# An antibody Fv against a ChlI/MoxR AAA lid domain

## The starting design and how it sits

The starting design is an antibody Fv, with heavy (HC) and light (LC) variable domains, against a bacterial ChlI/MoxR AAA lid domain-containing protein.

Target sequence: MTVEDSVLDYVVRIAAESRRSPDLILGASPRAAVHLLRAAKAAAAIDGRDFVTPDDVKSLATPTLRHRLVLKAEAEIEGLDADAVCKRVLARLDVPR

Starting design: VH: EVQLVQSGAEVKKPGESLRISCKGSGYTSTIYLIEWVRQMPGKGLEWMGDIVLSESDITYSPSFQGHVTISADKSISTAYLQWSSLKASDTAMYYCARLDLGKSLEAHYWGQGTLVTVSS VL: DIVMTQTPLSLPVTPGEPASISCKSSQSLYEEVVSENALTWYLQKPGQSPQLLIYWASDRASGVPDRFSGSGSGTDFTLKISRVEAEDVGVYYCQNDYDDPLTFGQGTKLEIK

Predicted structure:
Amino acid sequence: MTVEDSVLDYVVRIAAESRRSPDLILGASPRAAVHLLRAAKAAAAIDGRDFVTPDDVKSLATPTLRHRLVLKAEAEIEGLDADAVCKRVLARLDVPR
Amino acid sequence: EVQLVQSGAEVKKPGESLRISCKGSGYTSTIYLIEWVRQMPGKGLEWMGDIVLSESDITYSPSFQGHVTISADKSISTAYLQWSSLKASDTAMYYCARLDLGKSLEAHYWGQGTLVTVSS
Amino acid sequence: DIVMTQTPLSLPVTPGEPASISCKSSQSLYEEVVSENALTWYLQKPGQSPQLLIYWASDRASGVPDRFSGSGSGTDFTLKISRVEAEDVGVYYCQNDYDDPLTFGQGTKLEIK
């Protein structure tokens, strides 16, 4: 399974950006990047490909990260959940081409 | 072939500073994770923290937060573990380990270890 | 913090006999998105650095003999050696690879009787 460096960088940046989120007490660790990459490889294999795309990573980021985040009380009171925070994190990042 | 070479053994006194290194070679990917692991004499392994070299994104075990500094110089593929003021209890073997995210789930490489001895 | 508890801590074995090491985590290591458990096993032979044996609970690392097998899920994991050889002597560690801190078990020292 082929993963280009730009896609690897995207995976690690998603985890890193979650750790900078103003909505979180605790973001996802670099270990979450390992799990996200494994999930993206599985998705590529199921689709019959031997390479991972940025879309594989983006589509699997929320389900991989949702139980690795700890929201601030303020964010929960405002109605945010882990999925909403994940979407905000992804929106702040450029997707590699 | 991938190799991690750590700096040589150190003998220090309490209160002294120290930086030890872990240099990688043999691979071209710039996206990887270096972990630091402590093993006190006669004891088990303890995860200290890690760094993603490409982002300088650092995570510490709560037990080591504020007691050590993890850093890197990706231009020479080198990670560092640093103390500003050593204690006798820092006497241990320190290992670095590398996880290449490009080959991630099938590769773990370990350095040979750096013995740090801190005594009065 | 996820606490990793290994049993036994000392395991004397006669060459050619099987060995079994238990590792229990204080919370589940199951990663839903891949239907796998983030549990890793290492062997540290005398005087050497640790070496990877098993990852994702049951996947053998490259070059690891098939007499080593990993199993388990959730919070209960087992490493088995079908027939112990002299080269298998050392300390075996399980590690939580699910999330930080990536805690190790206490280690199981395997020795030849």
């Amino acid at each position: 399974m082929t993963v280009e460096d730009s896609v690897l960088d995207y995976v690690v940046r998603i985890a890193a950006e979650s750790r900078r989120s103003p909505d979180l007490i605790l973001g996802a660790s670099p270990r979450a990047a390992v799990h996200l990459l494994r999930a993206a490889k599985a998705a590529a294999a199921i689709d019959g490909r031997d390479f991972v795309t940025p879309d594989d990573v983006k589509s699997l980021a929320t389900p991989t990260l949702r139980h690795r985040l700890v929201l601030k009380a303020e964010a929960e009171i405002e109605g945010l959940d882990a999925d909403a925070v994940c979407k905000r994190v992804l929106a702040r990042l450029d997707v590699p081409r | 072939e991938v190799q991690l070479v750590q700096s040589g053994a150190e003998v220090k006194k309490p209160g002294e500073s120290l930086r030890i290194s872990c240099k990688g070679s043999g691979y071209t990917s710039t996206i990887y994770l270096i972990e630091w692991v402590r093993q006190m004499p006669g004891k088990g392994l303890e995860w200290m923290g890690d760094i993603v070299l490409s982002e300088s994104d650092i995570t510490y075990s709560p037990s080591f937060q504020g007691h050590v500094t993890i850093s890197a110089d990706k231009s020479i593929s080198t990670a560092y573990l640093q103390w500003s003021s050593l204690k006798a209890s820092d006497t241990a073997m320190y290992y670095c380990a590398r996880l290449d995210l490009g080959k991630s789930l099938e590769a773990h490489y370990w350095g040979q270890g750096t013995l740090v001895t801190v005594s009065s | 913090d996820i606490v990793m508890t290994q049993t036994p801590l000392s395991l004397p074995v006669t060459p050619g006999e099987p060995a079994s090491i238990s590792c229990k985590s204080s919370q589940s290591l199951y990663e839903e998105v891949v239907s796998e458990n983030a549990l890793t096993w290492y062997l540290q032979k005398p005087g050497q650095s640790p070496q990877l044996l098993i990852y994702w609970a049951s996947d053998r690392a490259s070059g690891v003999p098939d007499r080593f097998s990993g199993s388990g899920s959730g919070t209960d994991f087992t490493l088995k050696i079908s027939r112990v050889e002299a080269e298998d002597v050392g300390v075996y560690y399980c590690q939580n690879d699910y999330d930080d801190p990536l805690t190790f078990g206490q280690g199981t020292k395997l020795e030849i009787k």

Numbering is sequential along each chain, and residues without an HC or LC label belong to the target. All structures and binding outcomes here are predicted, not measured.

The site is mostly helical and rich in arginine. The HC covers target L8, V12, P30 and V34 and forms salt bridges with R13, R19 and R31. The LC lies across H35 and A39, with acidic side chains meeting R31, R38 and R68. Each round modifies the parent sequence, meaning the best design so far.

## The HC loops and the LC side facing R68

Round 1 combines HC L101→F, LC Y98→R and LC D99→V. In the parent, HC L101 grazes target L8, V12, V34 and L37, the LC Y98 backbone hydrogen-bonds to R68, and LC D99 bonds to S29 and pairs with R68. Predicted target engagement is reduced. The phenylalanine packs against V12, A33 and V34 and the backbone bond survives, but the valine makes no lasting contact. Losing an acid and adding a base beside R68 may be the cost.

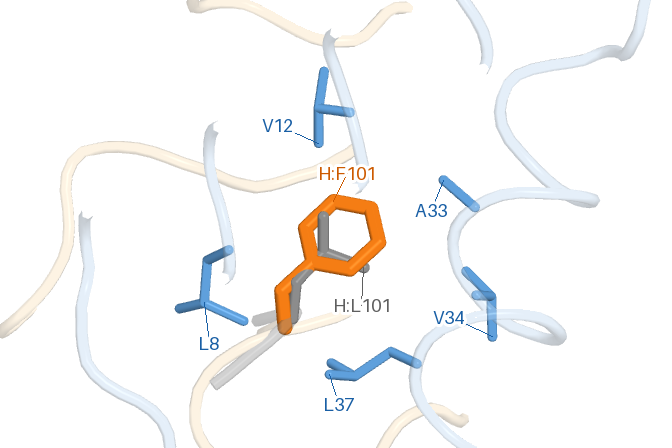
HC L101→F near target L8, V12, A33, V34 and L37, with the old side chain gray, the new one orange and target residues blue. These views use one predicted model apiece and draw its polar contacts as dashes; only those that persist from model to model count as bonds in the text.

Round 2 makes LC E32→L, LC A38→S and LC D99→T. The first two positions brush target H67 and H35 respectively, while the aspartate holds S29 and R68. After these replacements, predicted affinity is lower. The leucine finds no partner, the serine and threonine barely reach the target, and LC E31 lets go of H35. The lost salt bridge is again a suspect.

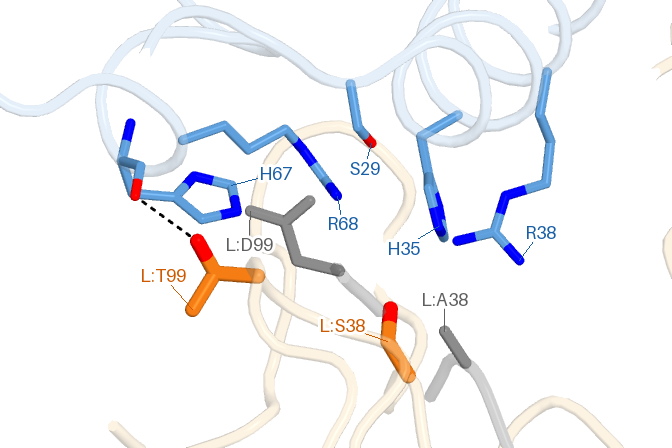
LC D99→T and LC A38→S near target S29, H35, R38, H67 and R68.

Round 3 tries HC E35→D, HC S104→N and LC D99→G. HC E35 pairs with target R31, HC S104 skims L37 and K41, and LC D99 has its usual partners. The model reports impaired binding. The shorter acid still reaches R31, but neither asparagine nor glycine holds the target. Removing LC D99 is the common thread so far, though always alongside other replacements.

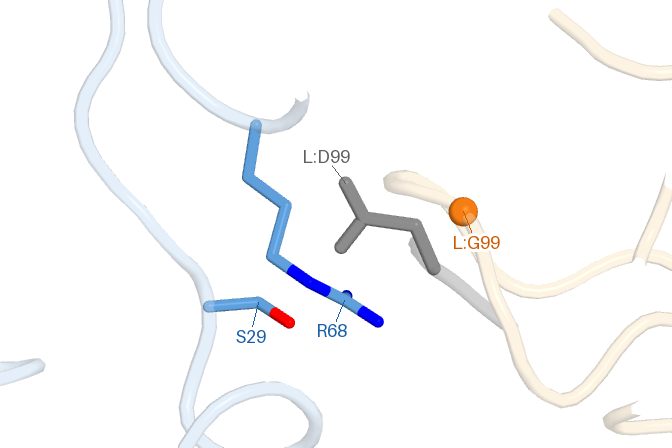
LC D99→G near target S29 and R68.

In round 4, LC E31→R replaces an acid that packs against and hydrogen-bonds to target H35 while pairing with R68. This seems to diminish predicted affinity. The arginine keeps a hydrogen bond to H35 but puts positive charge beside R68, probably turning attraction into repulsion.

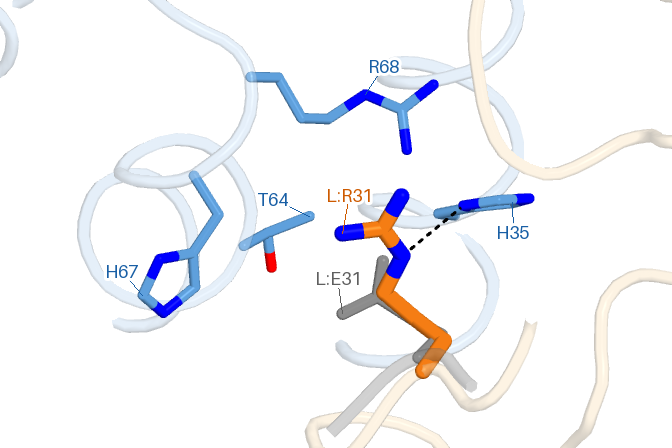
LC E31→R near target H35, T64, H67 and R68.

Round 5 makes LC V33→H, where the valine nestles against target A39, P63 and T64. Modelled engagement falls below the parent's. The histidine packs on P63 and bonds to its backbone, but gives up A39 and T64, and LC E31 loses H35. The larger, polar ring apparently fits this spot less well.

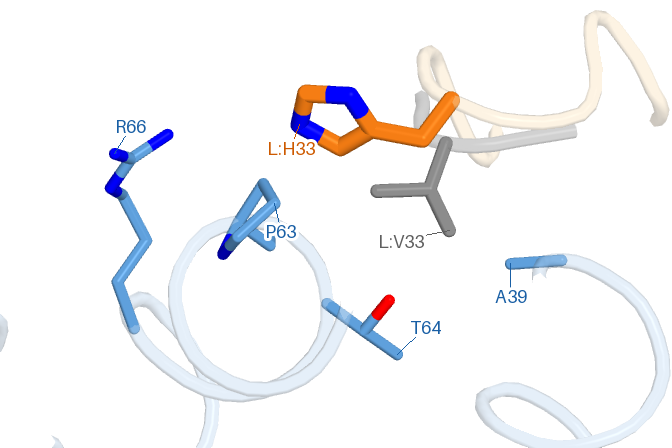
LC V33→H near target A39, P63, T64 and R66.

## Around R31 and the hydrophobic face

Round 6 tests LC D97→T. The aspartate forms a salt bridge with target R31, and its backbone bonds to H35. Predicted affinity is higher, and the replacement joins the parent sequence. Threonine keeps the backbone bond and packs against R31. With other binder acids nearby, a small neutral neighbour may suit this arginine better than another charge.

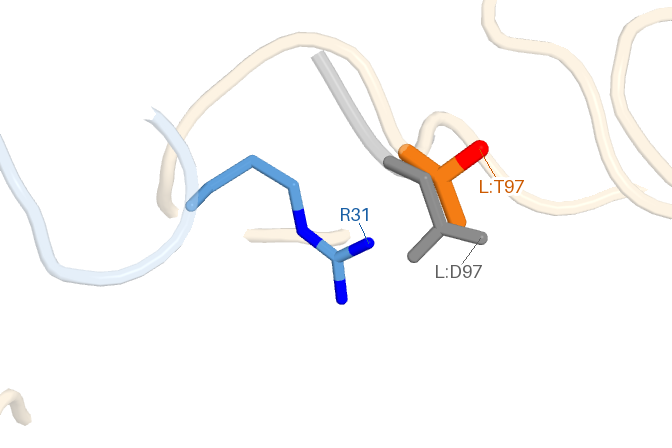
LC D97→T beside target R31.

Round 7 takes HC L101→F alone; in the current parent, the leucine rests on target V34. The model shows essentially unaltered binding, so leucine stays. The ring spreads across L8, V12, A33, V34 and L37 without evident benefit. This points to the LC replacements as the likelier trouble in round 1.

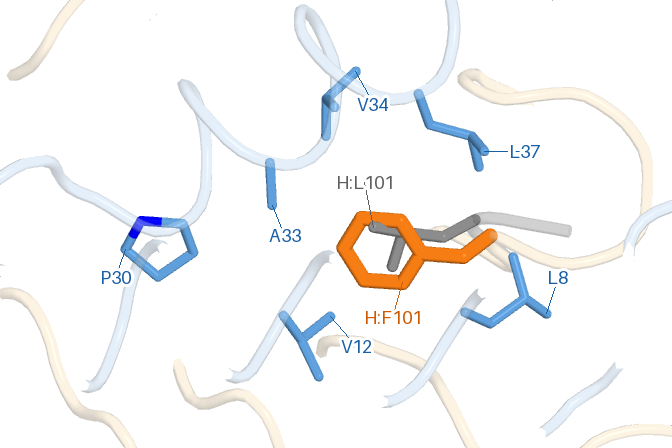
HC L101→F near target L8, V12, P30, A33, V34 and L37.

Round 8 isolates HC E35→D, at a glutamate that now only grazes target R31. It seems to leave predicted affinity intact, and the parent stands. The aspartate is equally peripheral, which probably explains why length matters little.

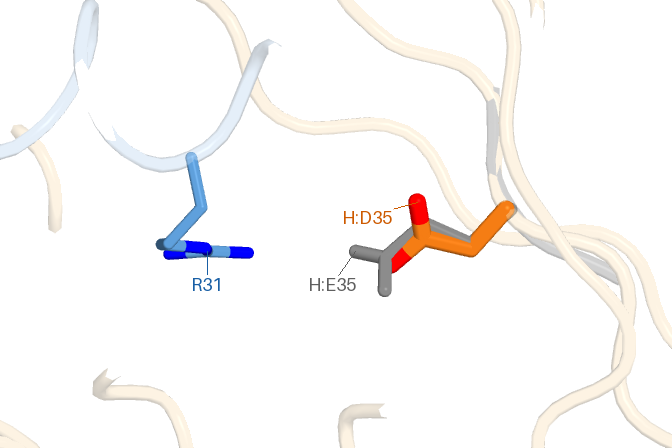
HC E35→D beside target R31.

Round 9 makes HC G102→Q, at a glycine in faint contact with target L8, L37 and K41. Computed engagement is comparable to the parent's, so glycine stays. Glutamine packs on L8 and bonds to the V3 backbone, but these contacts may only offset the cost of ordering a flexible side chain.

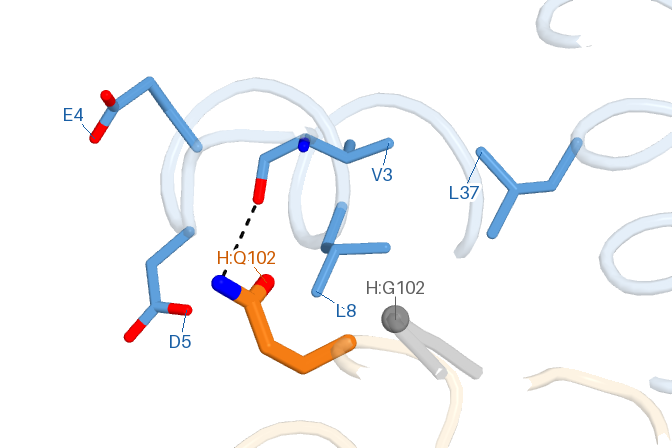
HC G102→Q near target V3, E4, D5, L8 and L37.

## Around H35, R38 and R68

Round 10 introduces LC A38→R, where the alanine just brushes target H35. Predicted affinity is far lower. The arginine packs against and bonds to H35, while LC E31 loses that histidine and LC V33 loses A39. The new charge also sits near target R38, so crowding and repulsion probably combine.

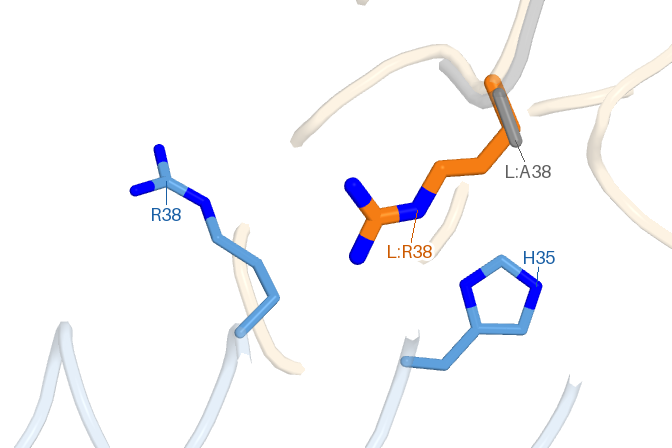
LC A38→R beside target H35 and R38.

Round 11 combines HC G102→L, LC Y98→K and LC D99→E. The glycine lightly touches target L8, L37 and K41, the tyrosine backbone bonds to R68, and the aspartate holds S29 and R68. The model gives impaired binding. Leucine gains V3, L8 and a backbone bond to K41, and lysine keeps the backbone bond to R68, but glutamate hardly reaches R68. Charge alone may not suffice at LC 99, although the neighbouring lysine could share the blame.

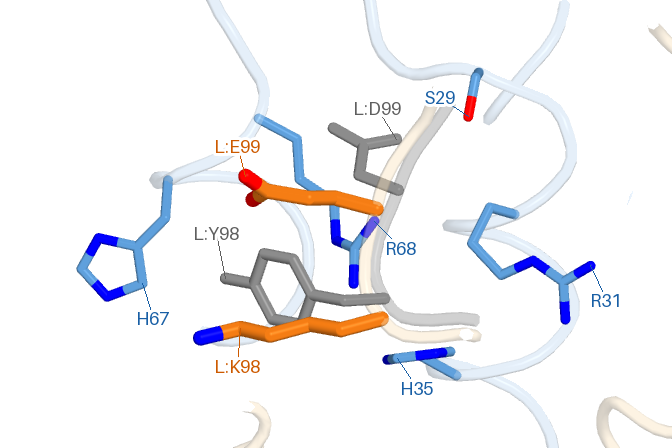
LC Y98→K and LC D99→E near target S29, R31, H35, H67 and R68.

Round 12 tries LC W56→Q, replacing a ring that lies against target H35 and R38. This appears to diminish predicted affinity. Glutamine retains only R38, while LC E31 loses H35 and LC V33 loses A39. The broad ring probably supports this whole cluster.

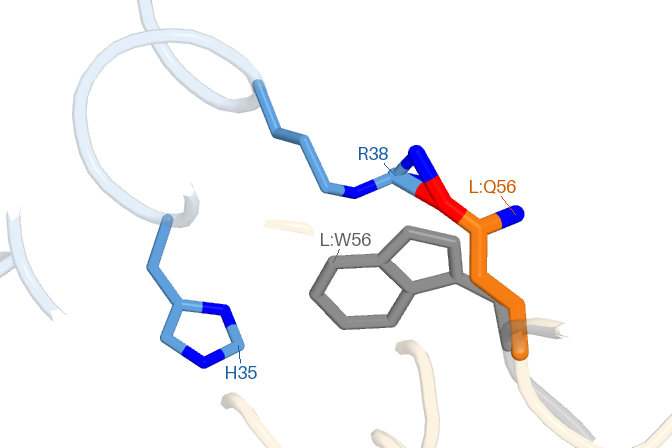
LC W56→Q beside target H35 and R38.

## The HC surface around P30 and the flanking loops

Round 13 makes HC D57→L, at an aspartate paired with target R19. Predicted engagement improves, and the replacement enters the parent sequence. Leucine packs against A15, A16, R19 and P30, and the HC I58 backbone regains a bond to R19. Covering this largely nonpolar patch seems worth more than the salt bridge.

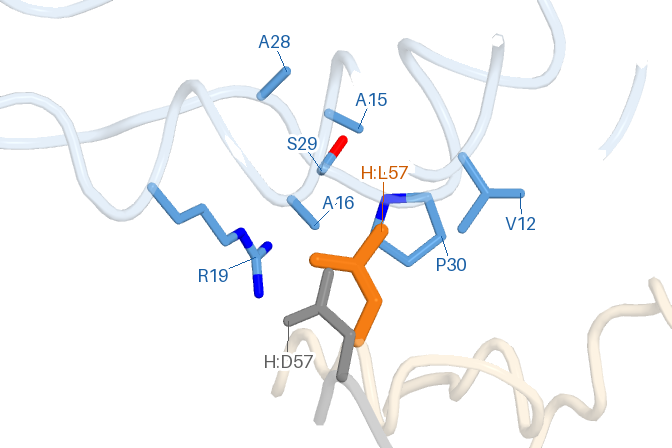
HC D57→L near target V12, A15, A16, R19, A28, S29 and P30.

Round 14 combines HC L105→M, LC V34→L and LC Y98→E. HC L105 rests on target V34 and R38, LC V34 on R38 and A39, and LC Y98 bonds to H67 and, through its backbone, R68. Afterwards, predicted affinity is about the same, and none is kept. Methionine loses steady contact, leucine keeps the valine's partners, and glutamate trades the H67 bond for a salt bridge with R68. Gains and losses may cancel.

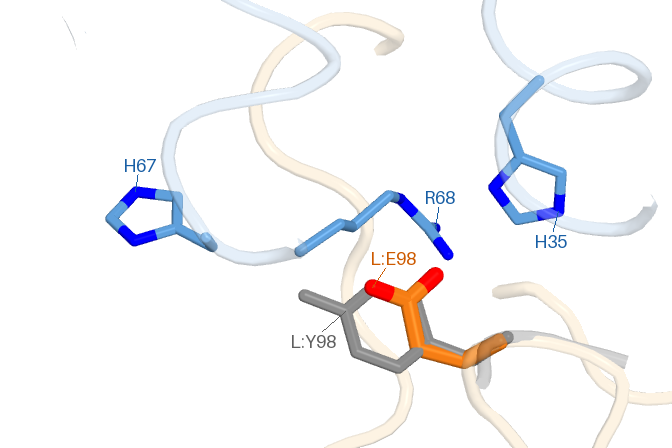
LC Y98→E near target H35, H67 and R68.

Round 15 tests HC D50→Y, where the aspartate sits against target P30. Modelled binding is impaired. Tyrosine packs on P30 and R31 and bonds to the R31 backbone, but HC L33 loses P30 and HC L101 loses V34. Its bulk may displace these neighbours, and an acid near R31 is also gone.

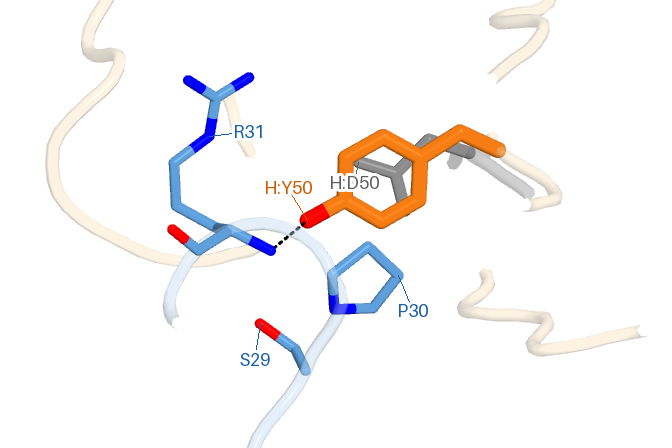
HC D50→Y near target S29, P30 and R31.

Round 16 makes HC V52→A, HC L53→P and HC A107→Y. Only the valine has steady contacts, with target V12 and P30. The combination seems to enhance predicted affinity, and all three are kept. Alanine barely meets those partners, proline makes no steady contact and tyrosine grazes R31, so direct contacts do not explain the gain. Elsewhere, HC E55 gains R13 packing and an R20 salt bridge, and HC L101 reaches L8. The loops may settle differently, but no single replacement can be credited.

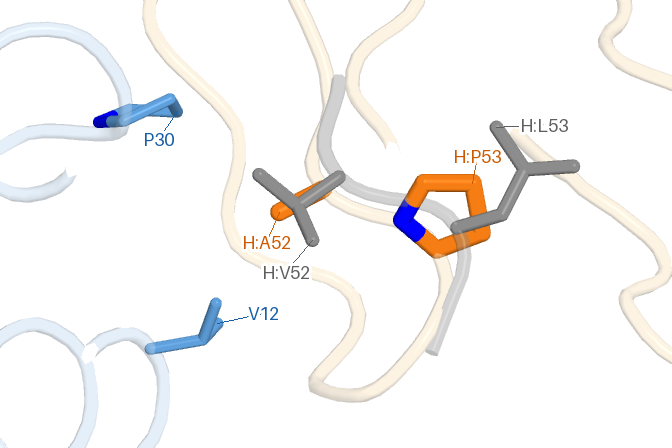
HC V52→A and HC L53→P near target V12 and P30.

## The whole interface

The best design carries LC D97→T and HC V52→A, L53→P, D57→L and A107→Y. It is predicted to bind far better than the start, with a confidently modelled interface.

Final design: VH: EVQLVQSGAEVKKPGESLRISCKGSGYTSTIYLIEWVRQMPGKGLEWMGDIAPSESLITYSPSFQGHVTISADKSISTAYLQWSSLKASDTAMYYCARLDLGKSLEYHYWGQGTLVTVSS VL: DIVMTQTPLSLPVTPGEPASISCKSSQSLYEEVVSENALTWYLQKPGQSPQLLIYWASDRASGVPDRFSGSGSGTDFTLKISRVEAEDVGVYYCQNTYDDPLTFGQGTKLEIK

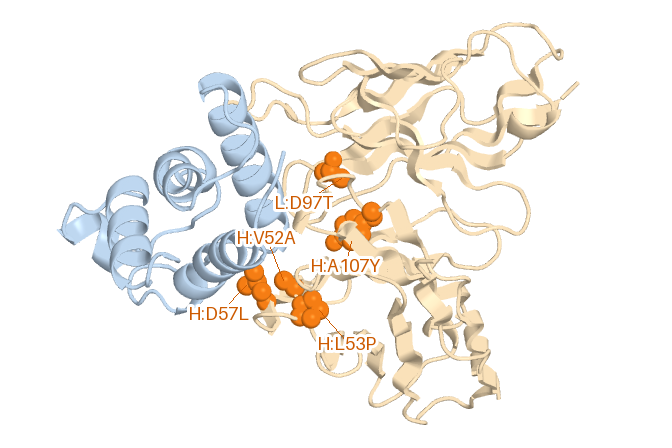
The final complex, with the target pale blue, the binder pale orange and side chains that differ from the start as orange spheres.

On the HC side, the predictions favor nonpolar cover: leucine at HC 57 over target A15, A16 and P30, and leucine or phenylalanine at HC 101 against V34. Small side chains are preferred around target R31, with threonine at LC 97 and aspartate rather than tyrosine at HC 50.

On the LC side, they favor tryptophan at LC 56 against target H35 and R38, valine at LC 33 against A39, and little bulk at LC 38. Target R68 is best met by glutamate at LC 31 and probably aspartate at LC 99, though the latter is never tested alone.

The predictions argue against positive charge near target R38 or R68, and against bulk that disturbs the packing around H35 or P30. Salt bridges are not all equally valuable, and an added contact counts for little if it displaces its neighbours.